User: The target is a bacterial NIPSNAP domain-containing protein: MILVREVFQLKVGKAKEAKALYHEASAIAKKYSMPEGRALTDLTGAYYTFVWENTYPSLAEWEKGMSDPRGAEEWGAWYQKFAPLLDGGHREIFSIVE

The starting design is an 86-residue minibinder: SKYAGVPLSSMSPEELVELLKEQLREVRGNPKKVTNVAVYYYQLMMMNFRQPLPEEVFEAAKEEGGLSPEEVEEIRRKLEELERQQ

Computed backbone of the complex, before any changes:
């Protein structure tokens, strides 16, 4: 099992919009039976941090999801709205201790 | 699709463009959907290969996606806007 964590740094004042777009993304994921994961915001650390994370059986299964053509149009429409909210970000991937 | 179940790490940038062309055919004649498909594969290309979509994608938006030259230029403008935000 692995955890894939997307850590986004939002532009100042964009947290409400990012939360709304996370729920839109969760609805797309549900429609295509993709992992919905969970979202987190900062209680401490860098202000305006938005985290979206999911678990997968392996890196290979995560990468198959990345190339999955289902919903490409809807994900593209979503990304056009989400990308302008960001100042940056990074990905963290962990092995889950059994 | 011949790329069904293929992990992204097993694909080249060129193969990702071929997958994009398959999806352009699926949304042929709809400029908004063609744009959305192009944006999706733009972000995959940037995140996984650190390169923009090659010029052949804009010809494919015309030929496979059925768009006019003006509609293709709108896609180019949107991708340039996204690139400036990164």
């Amino acid at each position: 099992m692995i955890l894939v964590r997307e850590v986004f740094q939002l532009k100042v004042g964009k947290a409400k919009e990012a939360k709304a777009l996370y729920h839109e993304a969760s609805a797309i994921a549900k429609k295509y039976s993709m992992p919905e994961g969970r979202a987190l915001t900062d209680l401490t650390g860098a202000y305006y941090t938005f985290v979206w994370e999911n678990t997968y059986p392996s890196l290979a299964e995560w990468e198959k999801g990345m190339s999955d053509p289902r919903g490409a149009e809807e994900w593209g429409a979503w990304y056009q709205k989400f990308a302008p909210l960001l100042d940056g970000g990074h990905r963290e991937i962990f092995s889950i201790v059994e | 699709s011949k790329y069904a179940g293929v992990p992204l790490s097993s694909m080249s940038p060129e193969e990702l463009v071929e997958l994009l062309k398959e999806q352009l055919r699926e949304v042929r004649g709809n400029p908004k959907k063609v744009t959305n498909v192009a944006v999706y594969y733009y972000q995959l290309m940037m995140m996984n290969f650190r390169q923009p979509l090659p010029e052949e994608v804009f010809e494919a938006a015309k030929e496979e996606g059925g768009l006019s030259p003006e509609e293709v230029e709108e896609i180019r403008r949107k991708l340039e806007e996204l690139e400036r935000q990164q």

Where do they meet?

Expert: Mostly along target residues Glu63 to Pro84. The binder's opening loop lies against target Glu63 to Ser67, and its second helix against target Ala72 to Gln80. These structures and all the binding effects, however plausible, are computed rather than measured.

User: Would V39F make a stronger or weaker candidate?

Expert: Stronger, by prediction, so it stays. In helix 2, binder Val39 touches target Gly76, Tyr79 and Gln80; phenylalanine keeps Gly76 and Gln80, perhaps filling the space over glycine better. Binder Met47 also gains contact with target Phe8 and Arg91.

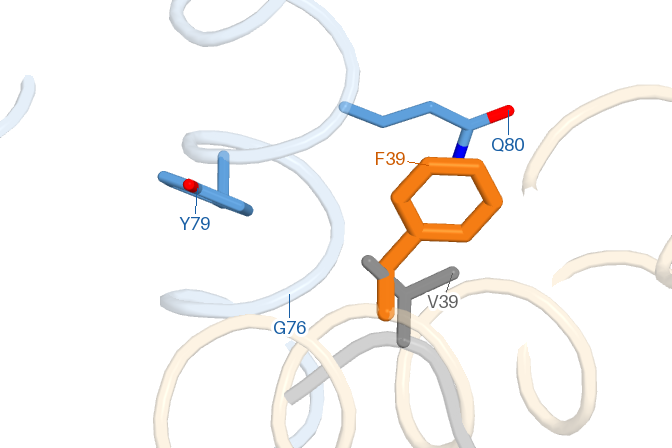
V39F by target Gly76, Tyr79 and Gln80, with the old side chain gray, the new orange and target residues blue. In every panel, a dashed line is a polar contact in that particular model; some don't hold up in repeat predictions, and the text doesn't count them.

User: Does N36D+Q43F bind less well than the best design so far?

Expert: Yes, less well in the prediction. In helix 2, binder Asp36 loses asparagine's hydrogen bond to target Glu73, possibly through charge repulsion. Binder Phe43 keeps target Tyr79 and adds Trp78, but the pair is dropped.

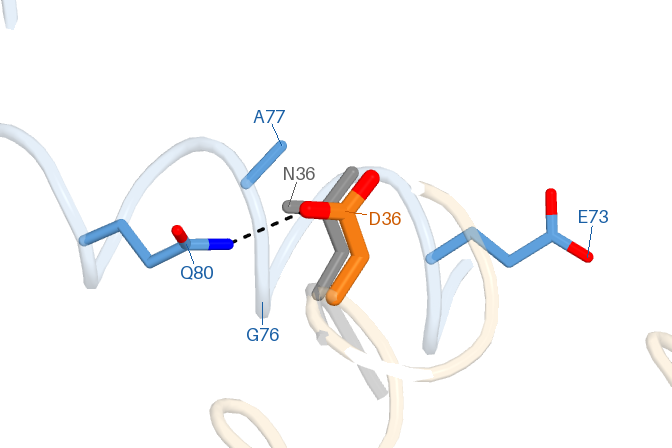
N36D by target Glu73, Ala77 and Gln80.

User: After Q43H, does the binder attach better?

Expert: No, it is predicted to attach far less well. Binder residue 43 rests on target Tyr79 either way, so the contacts don't explain the drop.

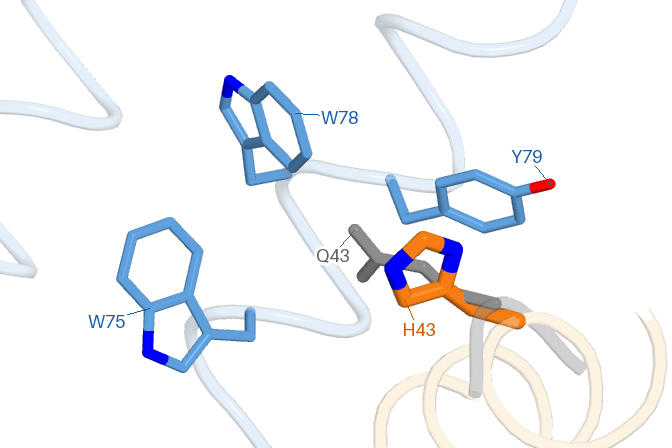
Q43H by target Trp75, Trp78 and Tyr79.

User: Does L8H+Q85R bind more tightly?

Expert: No, modelled binding is far weaker. Binder His8 still touches target Met66 but loses leucine's backbone hydrogen bond to Glu63, and binder Pro7 leaves target Lys64, suggesting an unseated loop. Binder residue 85, in helix 4, only grazes the target either way.

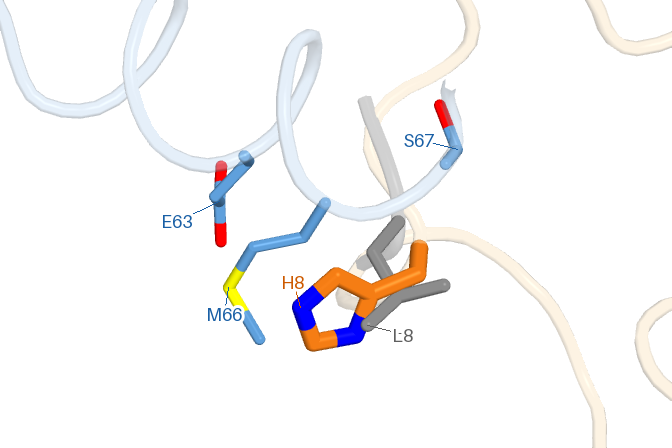
L8H by target Glu63, Met66 and Ser67.

User: Would Q23L+Q43M bind better or worse?

Expert: Better, as computed, and both edits stay. Binder Leu23, in helix 1, keeps glutamine's contacts with target Pro69 and Ala72, while binder Met43 adds target Trp78 to Tyr79. Both plausibly suit these nonpolar surfaces better than glutamine.

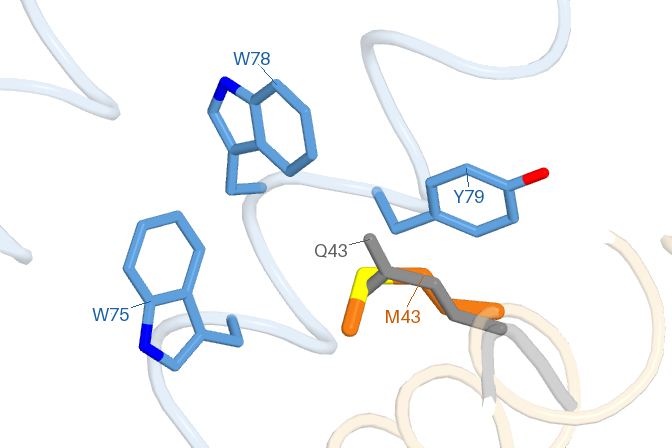
Q43M by target Trp75, Trp78 and Tyr79.

User: Could E15Q give a tighter hold?

Expert: No, the predicted hold stays similar, and the edit is left out. This helix 1 position has no lasting target contact, charged or neutral.

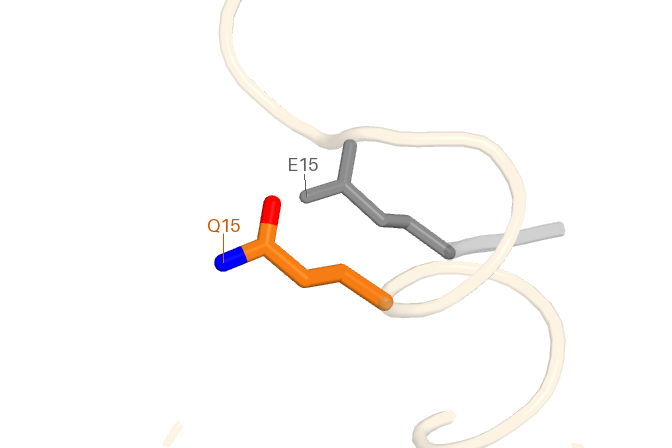
E15Q, with no target residue near enough to draw.

User: Is Y40A+M43D a stronger or weaker candidate?

Expert: Far weaker, by prediction, with no reliable placement on the target. The edits remove binder Tyr40, which hydrogen-bonds to target Asp68's backbone and touches Ala72 and Trp75, and put a charge where methionine meets target Trp78 and Tyr79. Either could be costly.

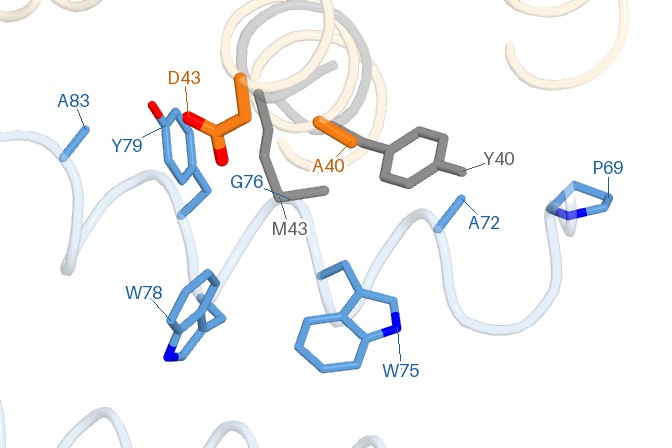
Y40A+M43D overlaid on the earlier pose, by target Ala72, Trp75, Trp78 and Tyr79.

User: Does Y3F+N36A+F39K+N48S bind less well?

Expert: Yes, far less well in the model, which cannot place it confidently. It gives up binder Phe39's ring and the asparagines that hydrogen-bond to target Glu73 and Arg91; binder Tyr3 only brushes target Ser67 beforehand. No single edit can be blamed.

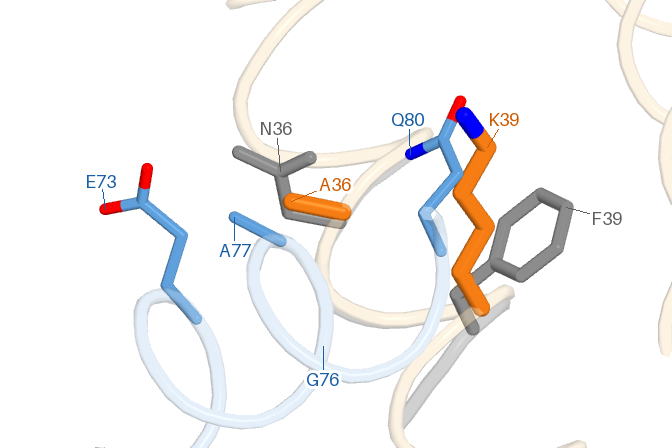
N36A+F39K overlaid on the earlier pose, by target Glu73, Gly76, Ala77 and Gln80.

User: After F39I+M47F, does it attach better?

Expert: No, it is expected to attach less well. Binder Ile39 keeps phenylalanine's contacts and adds target Tyr79. Further along helix 2, Phe47 also meets Tyr79, abandoning methionine's contacts with target strand residues Glu6 and Phe8, which a flexible chain may reach more easily.

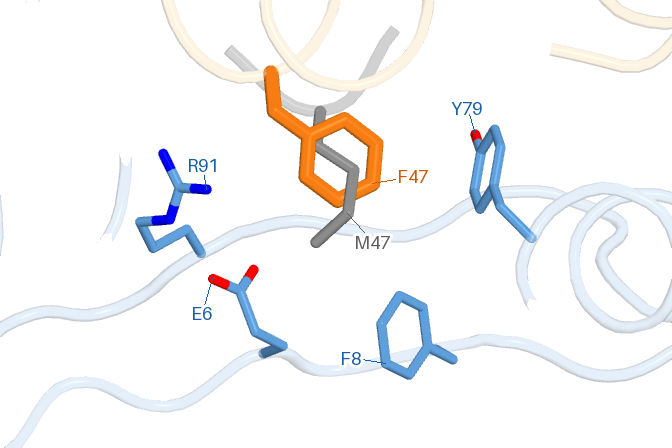
M47F by target Glu6, Phe8, Tyr79 and Arg91.

User: Does N36A+Y40W+M46K+E73R bind more tightly?

Expert: Yes, predicted binding is tighter, and all four carry forward. Binder Ala36 still lies against target Glu73 and Ala77, and binder Trp40 against target Ala72, though each loses a hydrogen bond. Binder Lys46 and Arg73 make no steady contact, but their charge might complement this acidic stretch of the target. The contacts alone don't explain the gain.

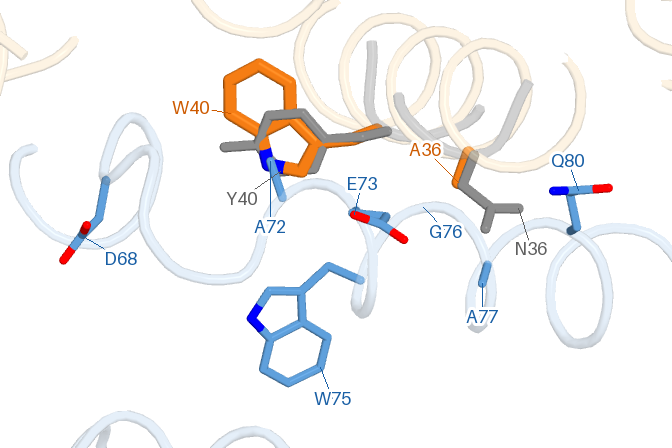
N36A+Y40W by target Asp68, Ala72, Glu73 and Ala77.

User: Would P7R+S9E+Y42F+M47Y bind better or worse?

Expert: Far worse, as computed, with no trustworthy pose. Binder Ser9 hydrogen-bonds to target Glu63, which could repel a glutamate. The other edits alter binder residues resting on target Lys64, Tyr79, Glu6 and Phe8, so the cause is uncertain.

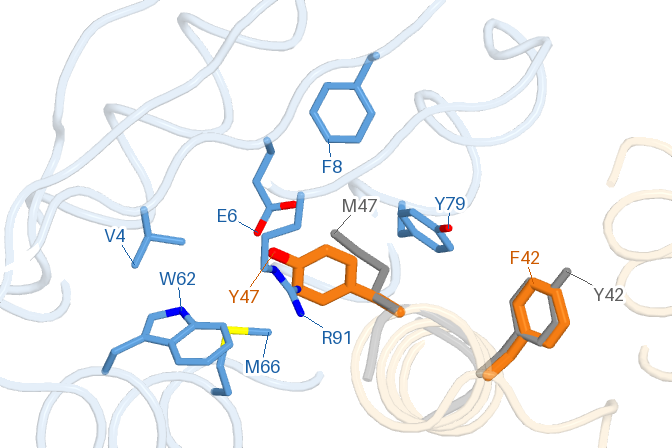
Y42F+M47Y overlaid on the earlier pose, by target Glu6, Phe8, Tyr79 and Arg91.

User: Could S1I+T35N tighten the hold?

Expert: No, the modelled hold stays similar, so neither is kept. Binder Ile1 settles on target Pro69 and binder Asn35 hydrogen-bonds to target Gln80, both replacing glancing contacts. Extra contacts need not improve a design.

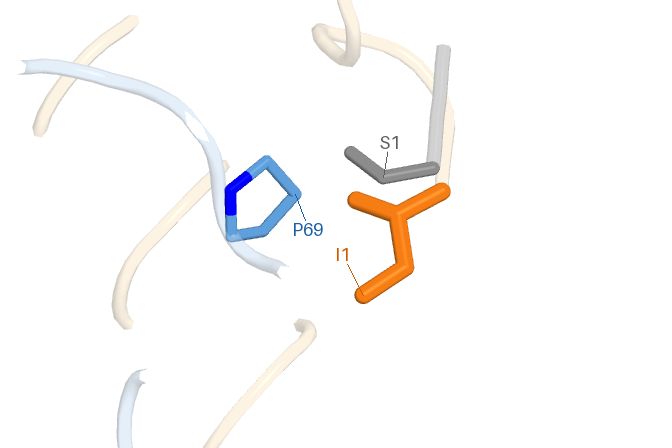
S1I by target Pro69.

User: Would L8Y+L19W+M43L+K78L be stronger or weaker?

Expert: Far weaker, by prediction. Binder Tyr8 touches target Glu63 and Met66 but loses the backbone hydrogen bond to Glu63, which may loosen the loop. Binder Trp19 leans on target Ser67, binder positions 43 and 78 keep their contacts, and binder Met47 leaves target Phe8.

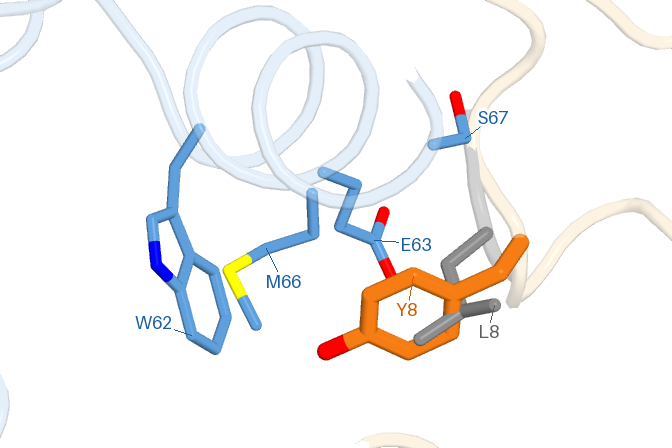
L8Y by target Trp62, Glu63, Met66 and Ser67.

User: Does V6Q+L8Y+M11E+A36Y bind less well?

Expert: Yes, predicted binding falls sharply, and no dependable pose emerges. Three edits alter the loop that hydrogen-bonds to target Glu63 and Ser67, while binder Tyr36 may crowd target Glu73 and Ala77, where alanine fits.

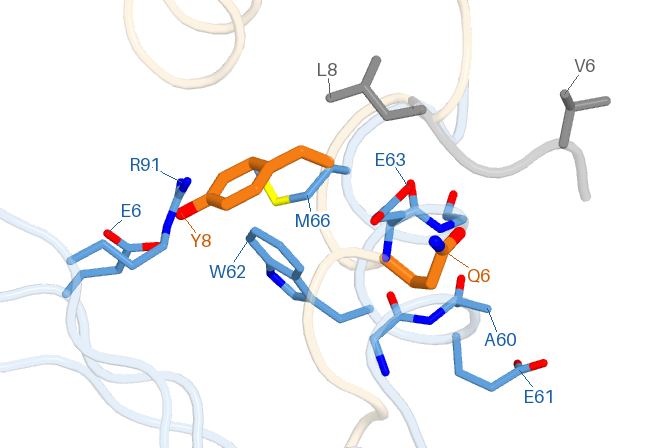
V6Q+L8Y overlaid on the earlier pose, by target Trp62, Glu63, Lys64 and Met66.

User: After F39V+L44R, is attachment better?

Expert: No, computed attachment is far poorer. Binder Val39 regains target Tyr79 but undoes an earlier improvement. Binder Arg44 hydrogen-bonds to the backbone of target Met66, which leucine only skims, while binder Leu8 and Ser9 lose backbone bonds to target Glu63. Arginine may displace the loop.

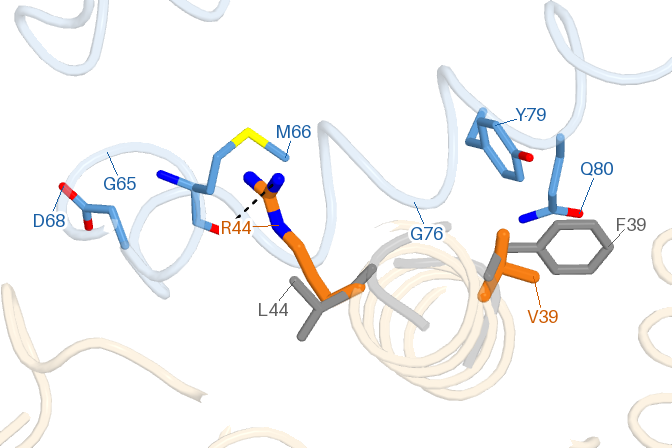
F39V+L44R by target Met66, Gly76, Tyr79 and Gln80.

User: Does L8R+K33H bind more tightly?

Expert: No, predicted binding is far weaker. Binder Arg8 retains a backbone bond to target Glu63 but loses leucine's packing, and its loop neighbours lose bonds to target Ser67 and Glu63. Binder His33, in helix 2, adds a hydrogen bond to target Glu73, apparently too little compensation.

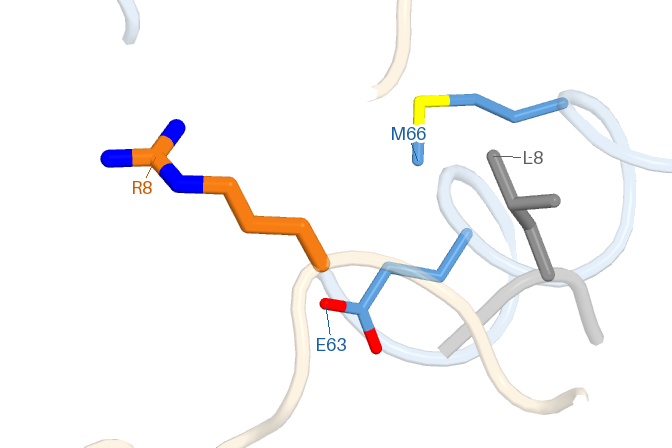
L8R by target Glu63 and Met66, with the old binder overlaid on the new pose.

User: Would L8F+K78E bind better or worse than the best design so far?

Expert: Better, as modelled, and both stay. Binder Phe8 keeps a backbone bond to target Glu63 and trades Ser67 for Trp62 and Met66, plausible partners for a nonpolar ring. In helix 4, binder Glu78 hydrogen-bonds to target Gln80, which lysine hardly reaches. Either edit could drive the gain.

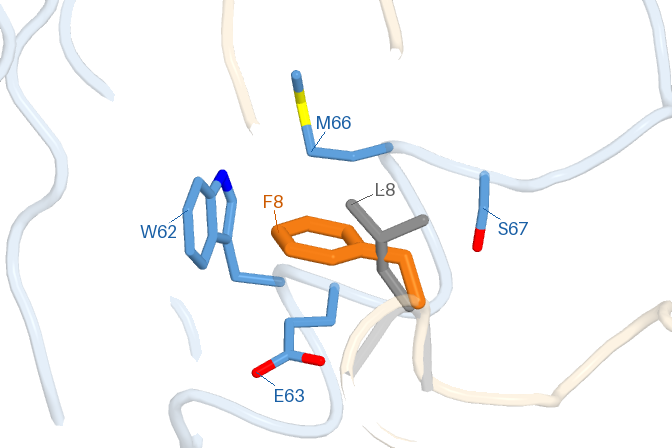
L8F by target Trp62, Glu63, Met66 and Ser67.

User: Could A4L+G5Q+L44V+Q86Y give a tighter hold?

Expert: No, the predicted hold is far looser. Binder Leu4 and Gln5 lose touch with target Pro69 and Lys64, and binder Val6 loses its bond to target Ser67, suggesting that bulk reshapes the loop. The shorter binder Val44 only grazes Ser67. At the binder's tip, Tyr86 adds target Gly88 but forfeits glutamine's bond to target Ala83's backbone.

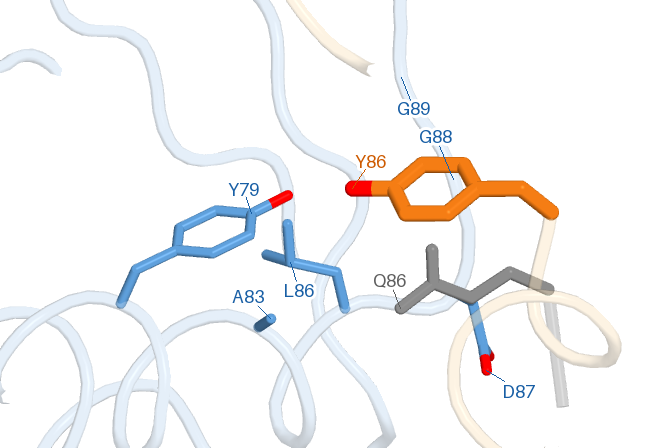
Q86Y by target Ala83, Leu86 and Gly88.

User: Which design is best overall?

Expert: The one carrying L8F+Q23L+N36A+V39F+Y40W+Q43M+M46K+E73R+K78E. It has a confidently modelled interface and is predicted to bind far better than the start.

Its sequence is: SKYAGVPFSSMSPEELVELLKELLREVRGNPKKVTAVAFWYYMLMKMNFRQPLPEEVFEAAKEEGGLSPEEVREIRRELEELERQQ

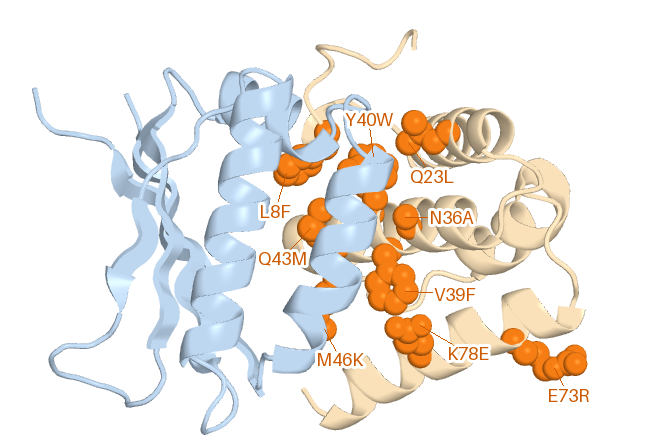
The final complex, target pale blue and binder pale orange, with side chains that differ from the start as orange spheres.

User: What does this target want from a binder?

Expert: The predictions favor a well-seated loop beside a largely nonpolar helical face. In the loop, binder Val6, Phe8 and Ser9 hydrogen-bond to target Ser67 and Glu63. Binder position 8 seems to prefer leucine or phenylalanine: candidates with histidine, tyrosine or arginine there fare far worse, though each carries other edits.

On the binder's helices, they favor Phe39 over target Gly76 and Gln80, the only gain isolated to one edit. Support for the rest comes from combinations: leucine at 23 by target Pro69, small alanine at 36 by target Ala77, a large aromatic at 40 by target Ala72, flexible methionines at 43 and 47 by target Tyr79 and Phe8, and glutamate at 78 bonding to target Gln80.

They lean against charges at binder positions 36, 39, 43 and 44, aromatic rings at 47 and extra bulk at 4 and 5, again judging from combinations, and against histidine at 43 on its own. Above all, they disfavor gaining new contacts at the expense of the loop's hydrogen bonds to target Glu63 and Ser67.